A binder for this site on the S23 ribosomal protein from Coriobacteriia faced a mixed chemical problem: covering a nonpolar stretch of helix while accommodating the arginines and lysines around it. All structures and binding effects described here were inferred by computation, not observed.

Target sequence: MRTVAVDWIYMSGVLARNRTLSQFEFYRNAIAIRVEVNRLMAKDKVCPKAFRLLNGVPTVETARSIVYNINRADHFYPNTSANVIERRKYITLAIADCDQLLQDMQCLIAMDVTSNVNVFERVTLMIDREIELLKGYRKSVKLTGAQTPEQRLAALEEEIERLRSV

Starting minibinder: MSEEEEDAREARYDKLFDRLMRLFMRIDNPESIELFLEYFERVERIPGNDLDELEAIVDEFERSIQ

Structure prediction before any mutation:
Amino acid sequence: MRTVAVDWIYMSGVLARNRTLSQFEFYRNAIAIRVEVNRLMAKDKVCPKAFRLLNGVPTVETARSIVYNINRADHFYPNTSANVIERRKYITLAIADCDQLLQDMQCLIAMDVTSNVNVFERVTLMIDREIELLKGYRKSVKLTGAQTPEQRLAALEEEIERLRSV
Amino acid sequence: MSEEEEDAREARYDKLFDRLMRLFMRIDNPESIELFLEYFERVERIPGNDLDELEAIVDEFERSIQ
Repeated sequence: MRTVAVDWIYMSGVLARNRTLSQFEFYRNAIAIRVEVNRLMAKDKVCPKAFRLLNGVPTVETARSIVYNINRADHFYPNTSANVIERRKYITLAIADCDQLLQDMQCLIAMDVTSNVNVFERVTLMIDREIELLKGYRKSVKLTGAQTPEQRLAALEEEIERLRSV
Repeated sequence: MSEEEEDAREARYDKLFDRLMRLFMRIDNPESIELFLEYFERVERIPGNDLDELEAIVDEFERSIQ
């Protein structure tokens, strides 16, 4: 007979595979992009103070949005077709954020306010890699099996409660 | 501020961010990642690039993951 500690370890491992983002390269790389964008936008030689409000802040917010959309995708466990669709949608929005971030940096370059445009080289490579990783992640999202009778009952009870509260 | 003082400040700033990134690269669990993001939001709110405050935040994060 398995001990309670062995069962807890098994359940923790399953939950880590299905909920936690910490082991995935696409999540860690998104956070790294956010950190690097913040470092760059805070430098006057990259984004002068006059451009901080209209250009620097939105660029930082775009980088943050990548991480935001990955977290949103993660909250839709793919045990229903609806959740598969939602997870894939938020991954697509994270890819769109990556494209927008490239455009935000191109805007700074086009305005000729960044004294050394080579400072964007590293983060551009990180973003290109992130788009690759996110496309692979989106492709991997599949329905993970049929709901158990208990899960099906719980979903129905939740739906009934939602309808009663309207 | 002289060009030399500005360069030294920028170098210290980059070293602190390099240190922050290295600490991030060491963590591998969801609780530590959540904690990092909380500390990073504090980093984002530092007024005027206060490097003493940035260093204090990075020091505090390092202690929290040891």

The 66-residue binder laid two helices against the site. Its Phe17, Met21, Phe24, Phe36, Leu37 and Phe40 surrounded target Ile31 and Val35, and acidic side chains formed salt bridges on the flanks. Each mutant was made from, and compared with, the working design, meaning the best so far. Residues below are the binder's unless labelled as the target's.

## Mutant 1

E41A/N49Y gave a large predicted loss. No reliable pose emerged. In the second helix, Glu41 had formed a salt bridge with target Arg64, which alanine cannot make. Loop residue Asn49 had only grazed target Ala42, though tyrosine's added bulk may also have mattered.

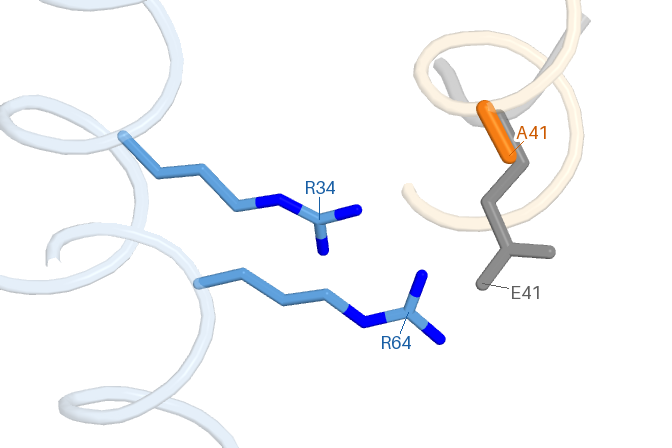
E41A overlaid on the earlier pose near target Arg34 and Arg64, with the old side chain gray, the new one orange and target residues blue. Throughout, dashed lines are the polar contacts of just the one model drawn; the text goes by what most predictions agree on, which may be fewer bonds.

## Mutant 2

N29S/F36Y sharply reduced predicted binding. The complex could not be modelled with confidence. Asn29, in the loop between the helices, had scarcely reached target Ser22, whereas Phe36 had rested on target Ile31 and Val35. Tyrosine may have brought a hydroxyl into surroundings that offered it no partner.

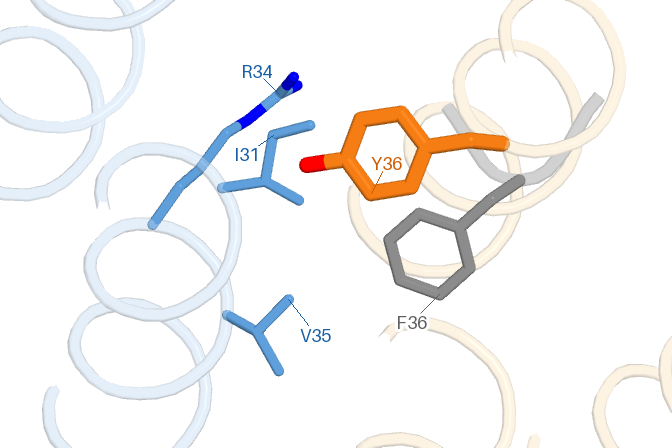
F36Y overlaid on the earlier pose near target Ile31, Arg34 and Val35.

## Mutant 3

Y13W/L37D produced a large predicted loss. The pose became uncertain. First-helix Tyr13 had hydrogen-bonded to the backbone of target Arg39 and lain against that residue and target Lys43. Tryptophan altered the donor's geometry, while aspartate put a charge where Leu37 had covered target Ile31. Either could have been costly.

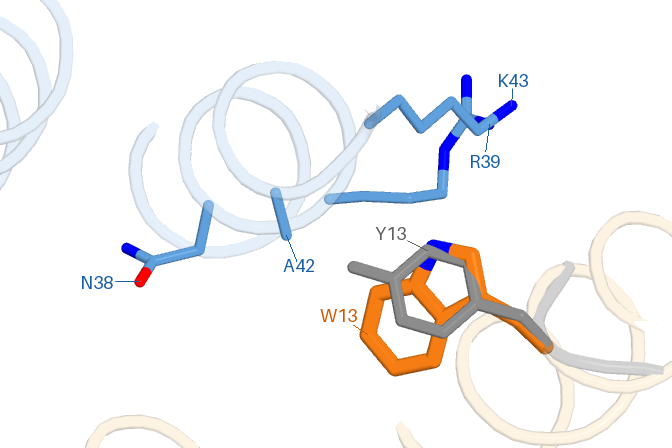
Y13W overlaid on the earlier pose near target Asn38, Arg39, Ala42 and Lys43.

## Mutant 4

With E10R/M21F, predicted binding fell steeply. No dependable placement was found. Glu10 had paired with target Lys43 and Lys45, which would be expected to repel arginine. Flexible Met21 had fitted against target Ala32 and Val35, where a rigid ring may have been awkward.

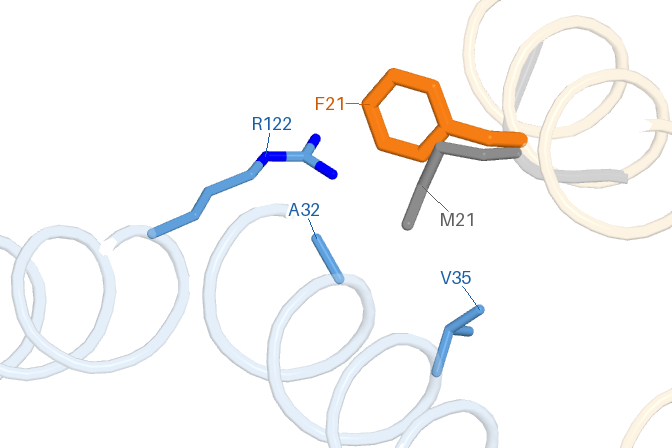
M21F overlaid on the earlier pose near target Ala32, Val35 and Arg122.

## Mutant 5

D14N/E44L brought a large predicted loss. The model settled on no clear pose. Asp14 had bridged target Arg39 and Lys43, and Glu44 had paired with target Arg34 while hydrogen-bonding to target Asn38. Removing a negative charge from each helix probably weakened attraction to this basic surface.

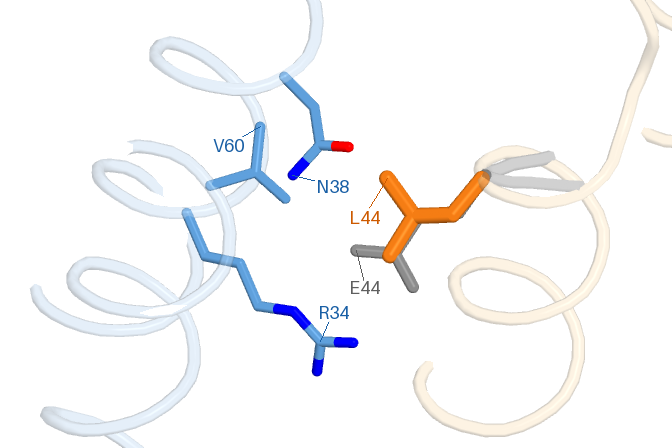
E44L overlaid on the earlier pose near target Arg34, Asn38 and Val60.

## Mutant 6

E10Q/N29R greatly reduced predicted binding. Again the placement was unreliable. Glutamine preserved the shape of Glu10 but lacked the charge that had engaged target Lys43 and Lys45. Arginine at peripheral position 29 made the binder more positive still, possibly a disadvantage against this site.

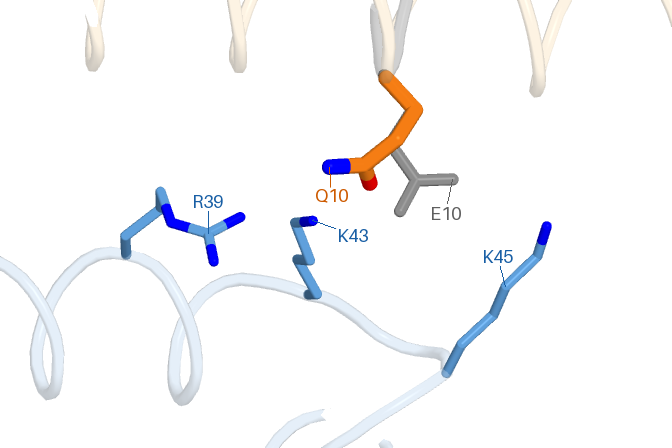
E10Q overlaid on the earlier pose near target Arg39, Lys43 and Lys45.

## Mutant 7

I33L/E41D/G48L left predicted binding essentially unchanged, and was not carried forward. Leu33 retained isoleucine's contacts with target Ser22 and Tyr27 and added target Ile31. Asp41 paired with target Arg34 as well as Arg64. Leu48 met target Ala42 and Arg52, where the loop glycine had made no lasting contact. Although Met25 lost a backbone hydrogen bond to target Arg28, the contacts did not clearly explain why the extra packing brought no benefit.

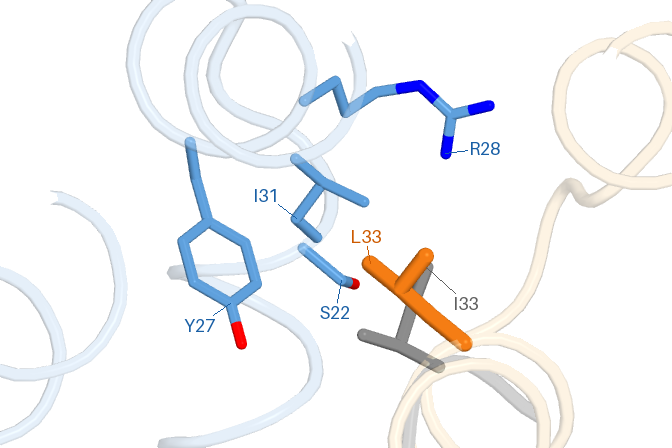
I33L near target Ser22, Tyr27, Arg28 and Ile31.

## Mutant 8

A large predicted loss followed M21Y/E41Y/E44W. No credible pose remained. Aromatic rings replaced the glutamates that had paired with target Arg64 and Arg34, and tyrosine displaced methionine beside target Ala32 and Val35. Lost charge and crowding were both plausible causes.

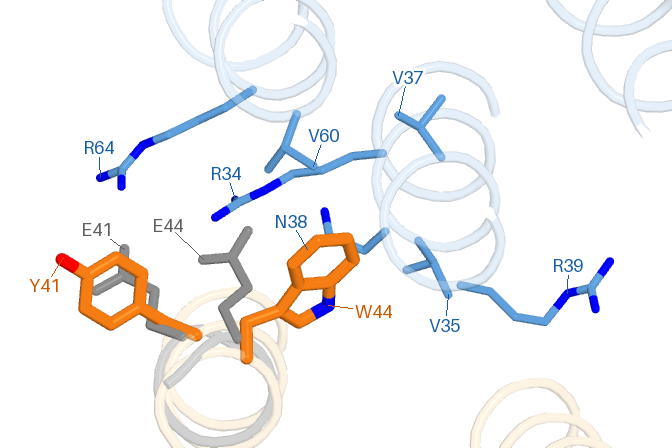
E44W and E41Y overlaid on the earlier pose near target Arg34, Asn38, Val60 and Arg64.

## Mutant 9

F17K/N49R reduced predicted binding by a wide margin. The binder could not be placed reliably. Phe17 had lain across target Val35 and Arg39, so lysine probably sacrificed nonpolar coverage while setting like charges together. Arg49 added further positive charge at the edge.

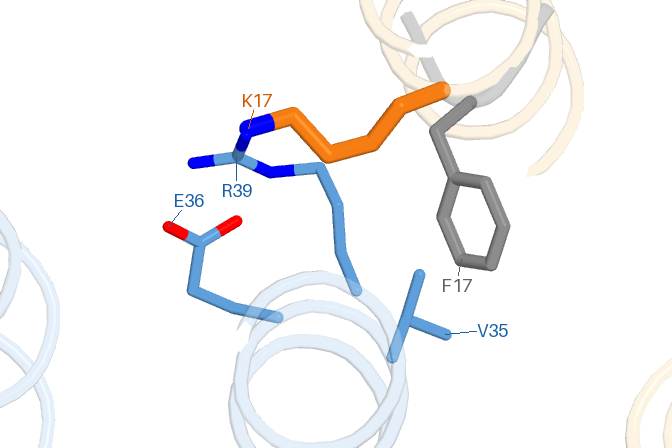
F17K overlaid on the earlier pose near target Val35, Glu36 and Arg39.

## Mutant 10

Y13R/F24L/M25Q gave a predicted gain and became the working design. Arg13 kept tyrosine's hydrogen bond to the backbone of target Arg39 but gave up its packing. Leu24 sat against target Ile31 and Ala32, whereas phenylalanine had covered target Arg28 and Ile31, so the smaller side chain may have fitted better. Positions 24 and 25 retained backbone hydrogen bonds to target Arg28.

Elsewhere, Glu34 gained a hydrogen bond to target Tyr27, and Glu10 lost its salt bridges, suggesting that these were dispensable here. No single change could be credited.

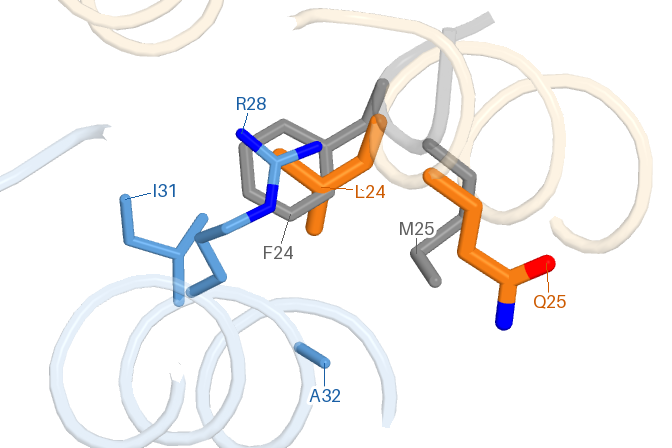
F24L and M25Q near target Arg28, Ile31 and Ala32.

## Mutant 11

D7L/F17Y/R26Y caused a large predicted loss. The pose was no longer well defined. Leucine removed the charge with which Asp7 had engaged target Lys45. Tyrosine added a possibly ill-suited hydroxyl where Phe17 had contacted target Val35, Asn38 and Arg39. Arg26 had merely brushed target Arg28.

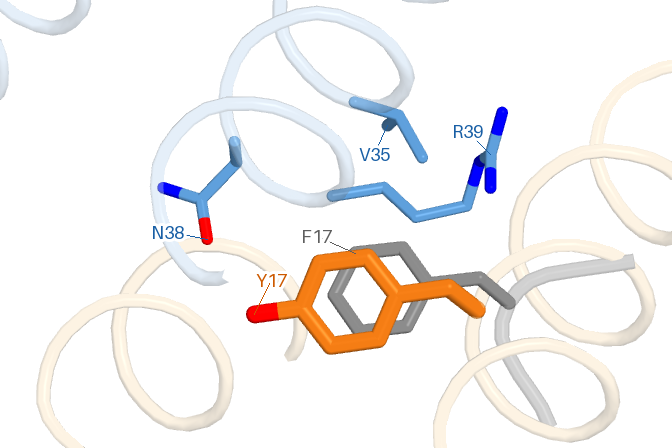
F17Y overlaid on the earlier pose near target Val35, Asn38 and Arg39.

## Mutant 12

For M21K/R26M, predicted binding was much reduced. The binder adopted another pose, with Lys21 against target Ile160 and paired with target Glu161, while Met26 had no persistent partner. The nonpolar patch at target Ala32 and Val35, previously covered by Met21, probably disfavored a charge.

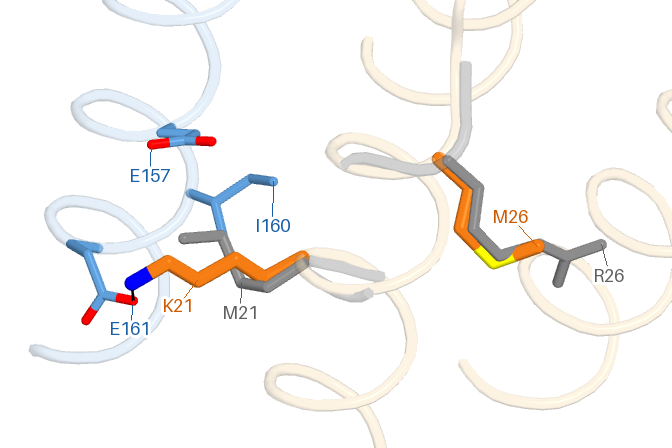
M21K and R26M near target Glu157, Ile160 and Glu161, with the old binder overlaid on the new pose.

## Mutant 13

D14N/D28N led to a large predicted loss. The pose shifted, and Asn14 hydrogen-bonded to target Arg164 in place of aspartate's salt bridges to target Arg39 and Lys43. Arg13 and Glu34 lost their hydrogen bonds too. Since loop residue Asp28 had only skimmed target Arg28, neutralizing Asp14 was the likelier cause, though it was never tested alone.

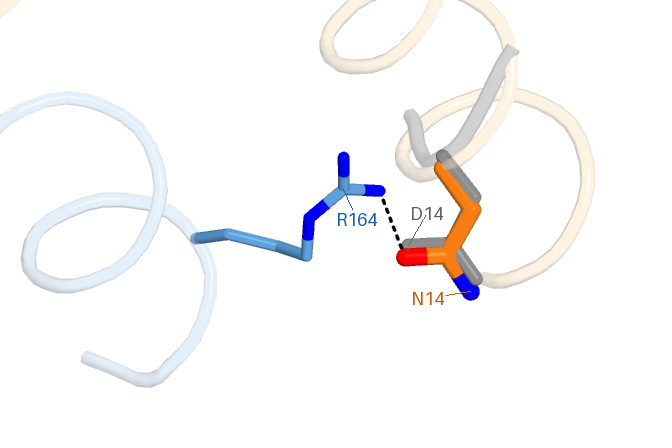
D14N near target Arg164, with the old binder overlaid on the new pose.

## Mutant 14

R13N/E34D lowered predicted binding substantially. No trustworthy pose was obtained. Both changes shortened polar side chains, which may have left position 13 unable to reach the backbone of target Arg39, and position 34 too far from target Tyr27.

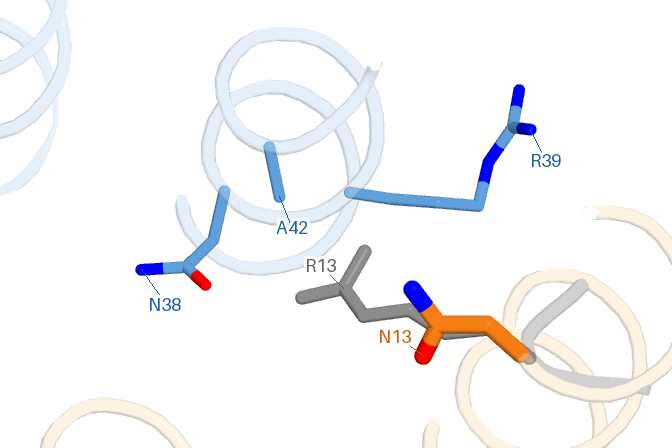
R13N overlaid on the earlier pose near target Asn38, Arg39 and Ala42.

## Mutant 15

I33L/E41D improved predicted binding, and both changes entered the working design. Leu33 contacted target Phe24, Tyr27 and Ile31, where isoleucine had met target Ser22 and Tyr27. Asp41 preserved the salt bridge to target Arg34 that Glu41 had been making by this stage. Pro30 moved from target Thr20 to target Phe24, and Leu37 gained target Tyr27 and Val67, suggesting a better-seated second helix.

The same pair had been neutral in mutant 7, but both the background and the presence of G48L differed there.

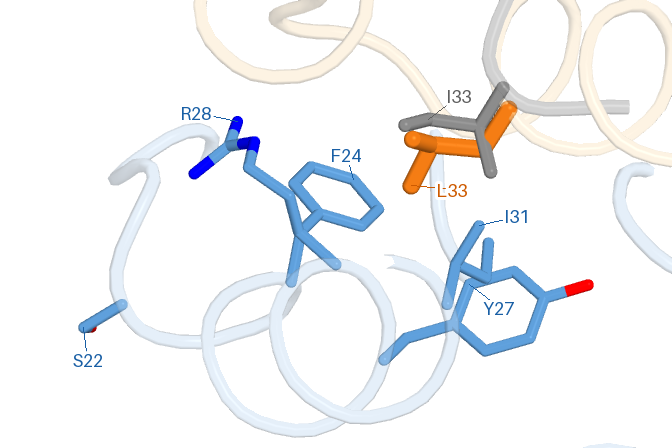
I33L near target Ser22, Phe24, Tyr27, Arg28 and Ile31.

## Mutant 16

F17Q/L24K/I27Y resulted in a large predicted loss. The modelled placement was doubtful. Glutamine and lysine probably served poorly where Phe17 had covered target Val35 and Leu24 had covered target Ile31 and Ala32. Loop residue Ile27 had bonded to target Arg28 through its backbone, so tyrosine's effect was harder to judge.

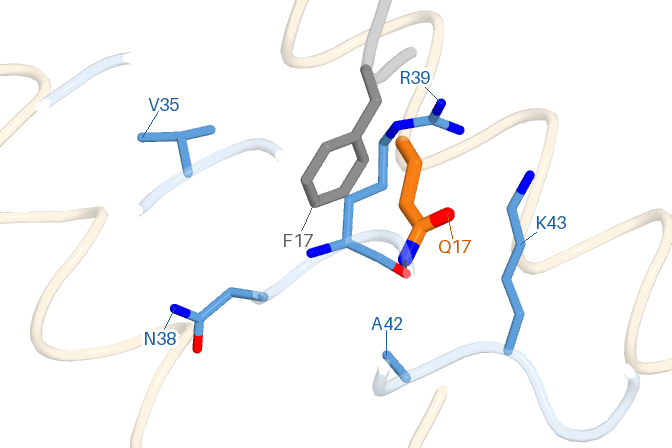
F17Q overlaid on the earlier pose near target Val35, Asn38, Arg39, Ala42 and Lys43.

## Mutant 17

Predicted binding was strongly reduced by S32D/L37N. In a rearranged pose, Asn37 hydrogen-bonded to target Arg28, whereas leucine had nestled among target Tyr27, Ile31 and Val67. Position 32 made no stable contact before or after, pointing to the lost hydrophobic packing as the probable cause.

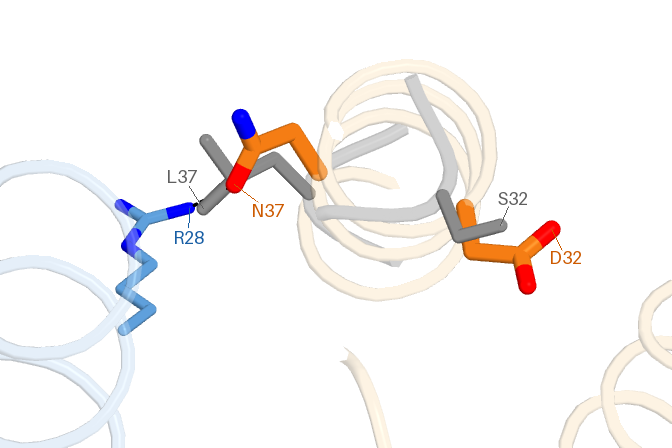
L37N and S32D near target Arg28, with the old binder overlaid on the new pose.

## Mutant 18

E34I/R45G had no appreciable effect on predicted binding, and was not retained. Ile34 replaced glutamate's hydrogen bond to target Tyr27 with nonpolar contact. Glycine removed the positive charge that Arg45 had held near target Arg64, but it also tends to destabilize helices, so opposing effects may have cancelled.

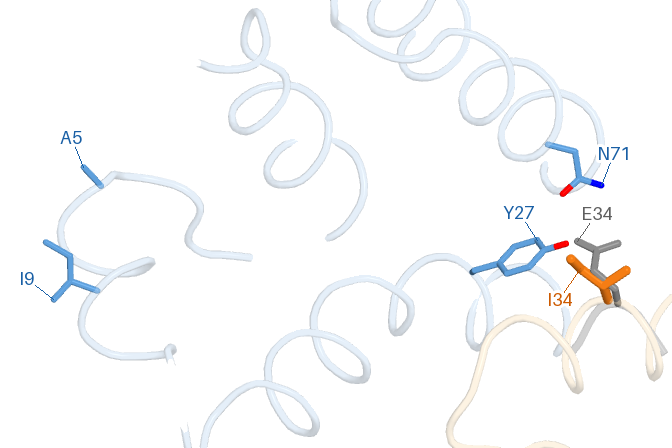
E34I near target Ala5, Ile9, Tyr27 and Asn71.

## Final design

Mutant 15 was the best overall, carrying Y13R/F24L/M25Q/I33L/E41D relative to the start. It showed a large predicted gain over that design and a confidently modelled interface.

Final sequence: MSEEEEDAREARRDKLFDRLMRLLQRIDNPESLELFLEYFDRVERIPGNDLDELEAIVDEFERSIQ

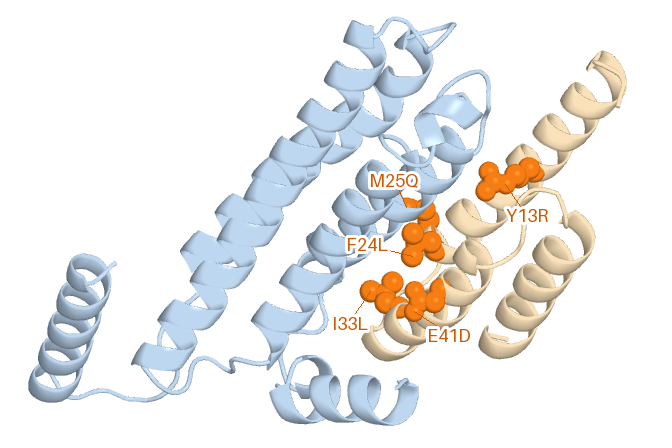
The final complex, with the target pale blue, the binder pale orange and side chains that differ from the start as orange spheres.

## What the predictions favored

Because changes were always combined, individual preferences remained inferences. The predictions favored a hydrophobic center: Phe17, Met21, Phe36 and Phe40 around target Val35, and leucines at 24, 33 and 37 around target Ile31.

On the flanks they favored acids, with Asp7 facing target Lys45, Asp14 facing target Arg39 and Lys43, Asp41 facing target Arg34, and Glu44 facing target Arg34, Asn38 and Arg64. Position 13 appeared to need a long donor able to reach the backbone of target Arg39, while position 34 accepted either glutamate or isoleucine against target Tyr27.

The predictions argued against polar or charged replacements in the center, even tyrosine for phenylalanine at 17 or 36, against aromatic rings at 21, and against neutralizing the acids that faced the basic rim.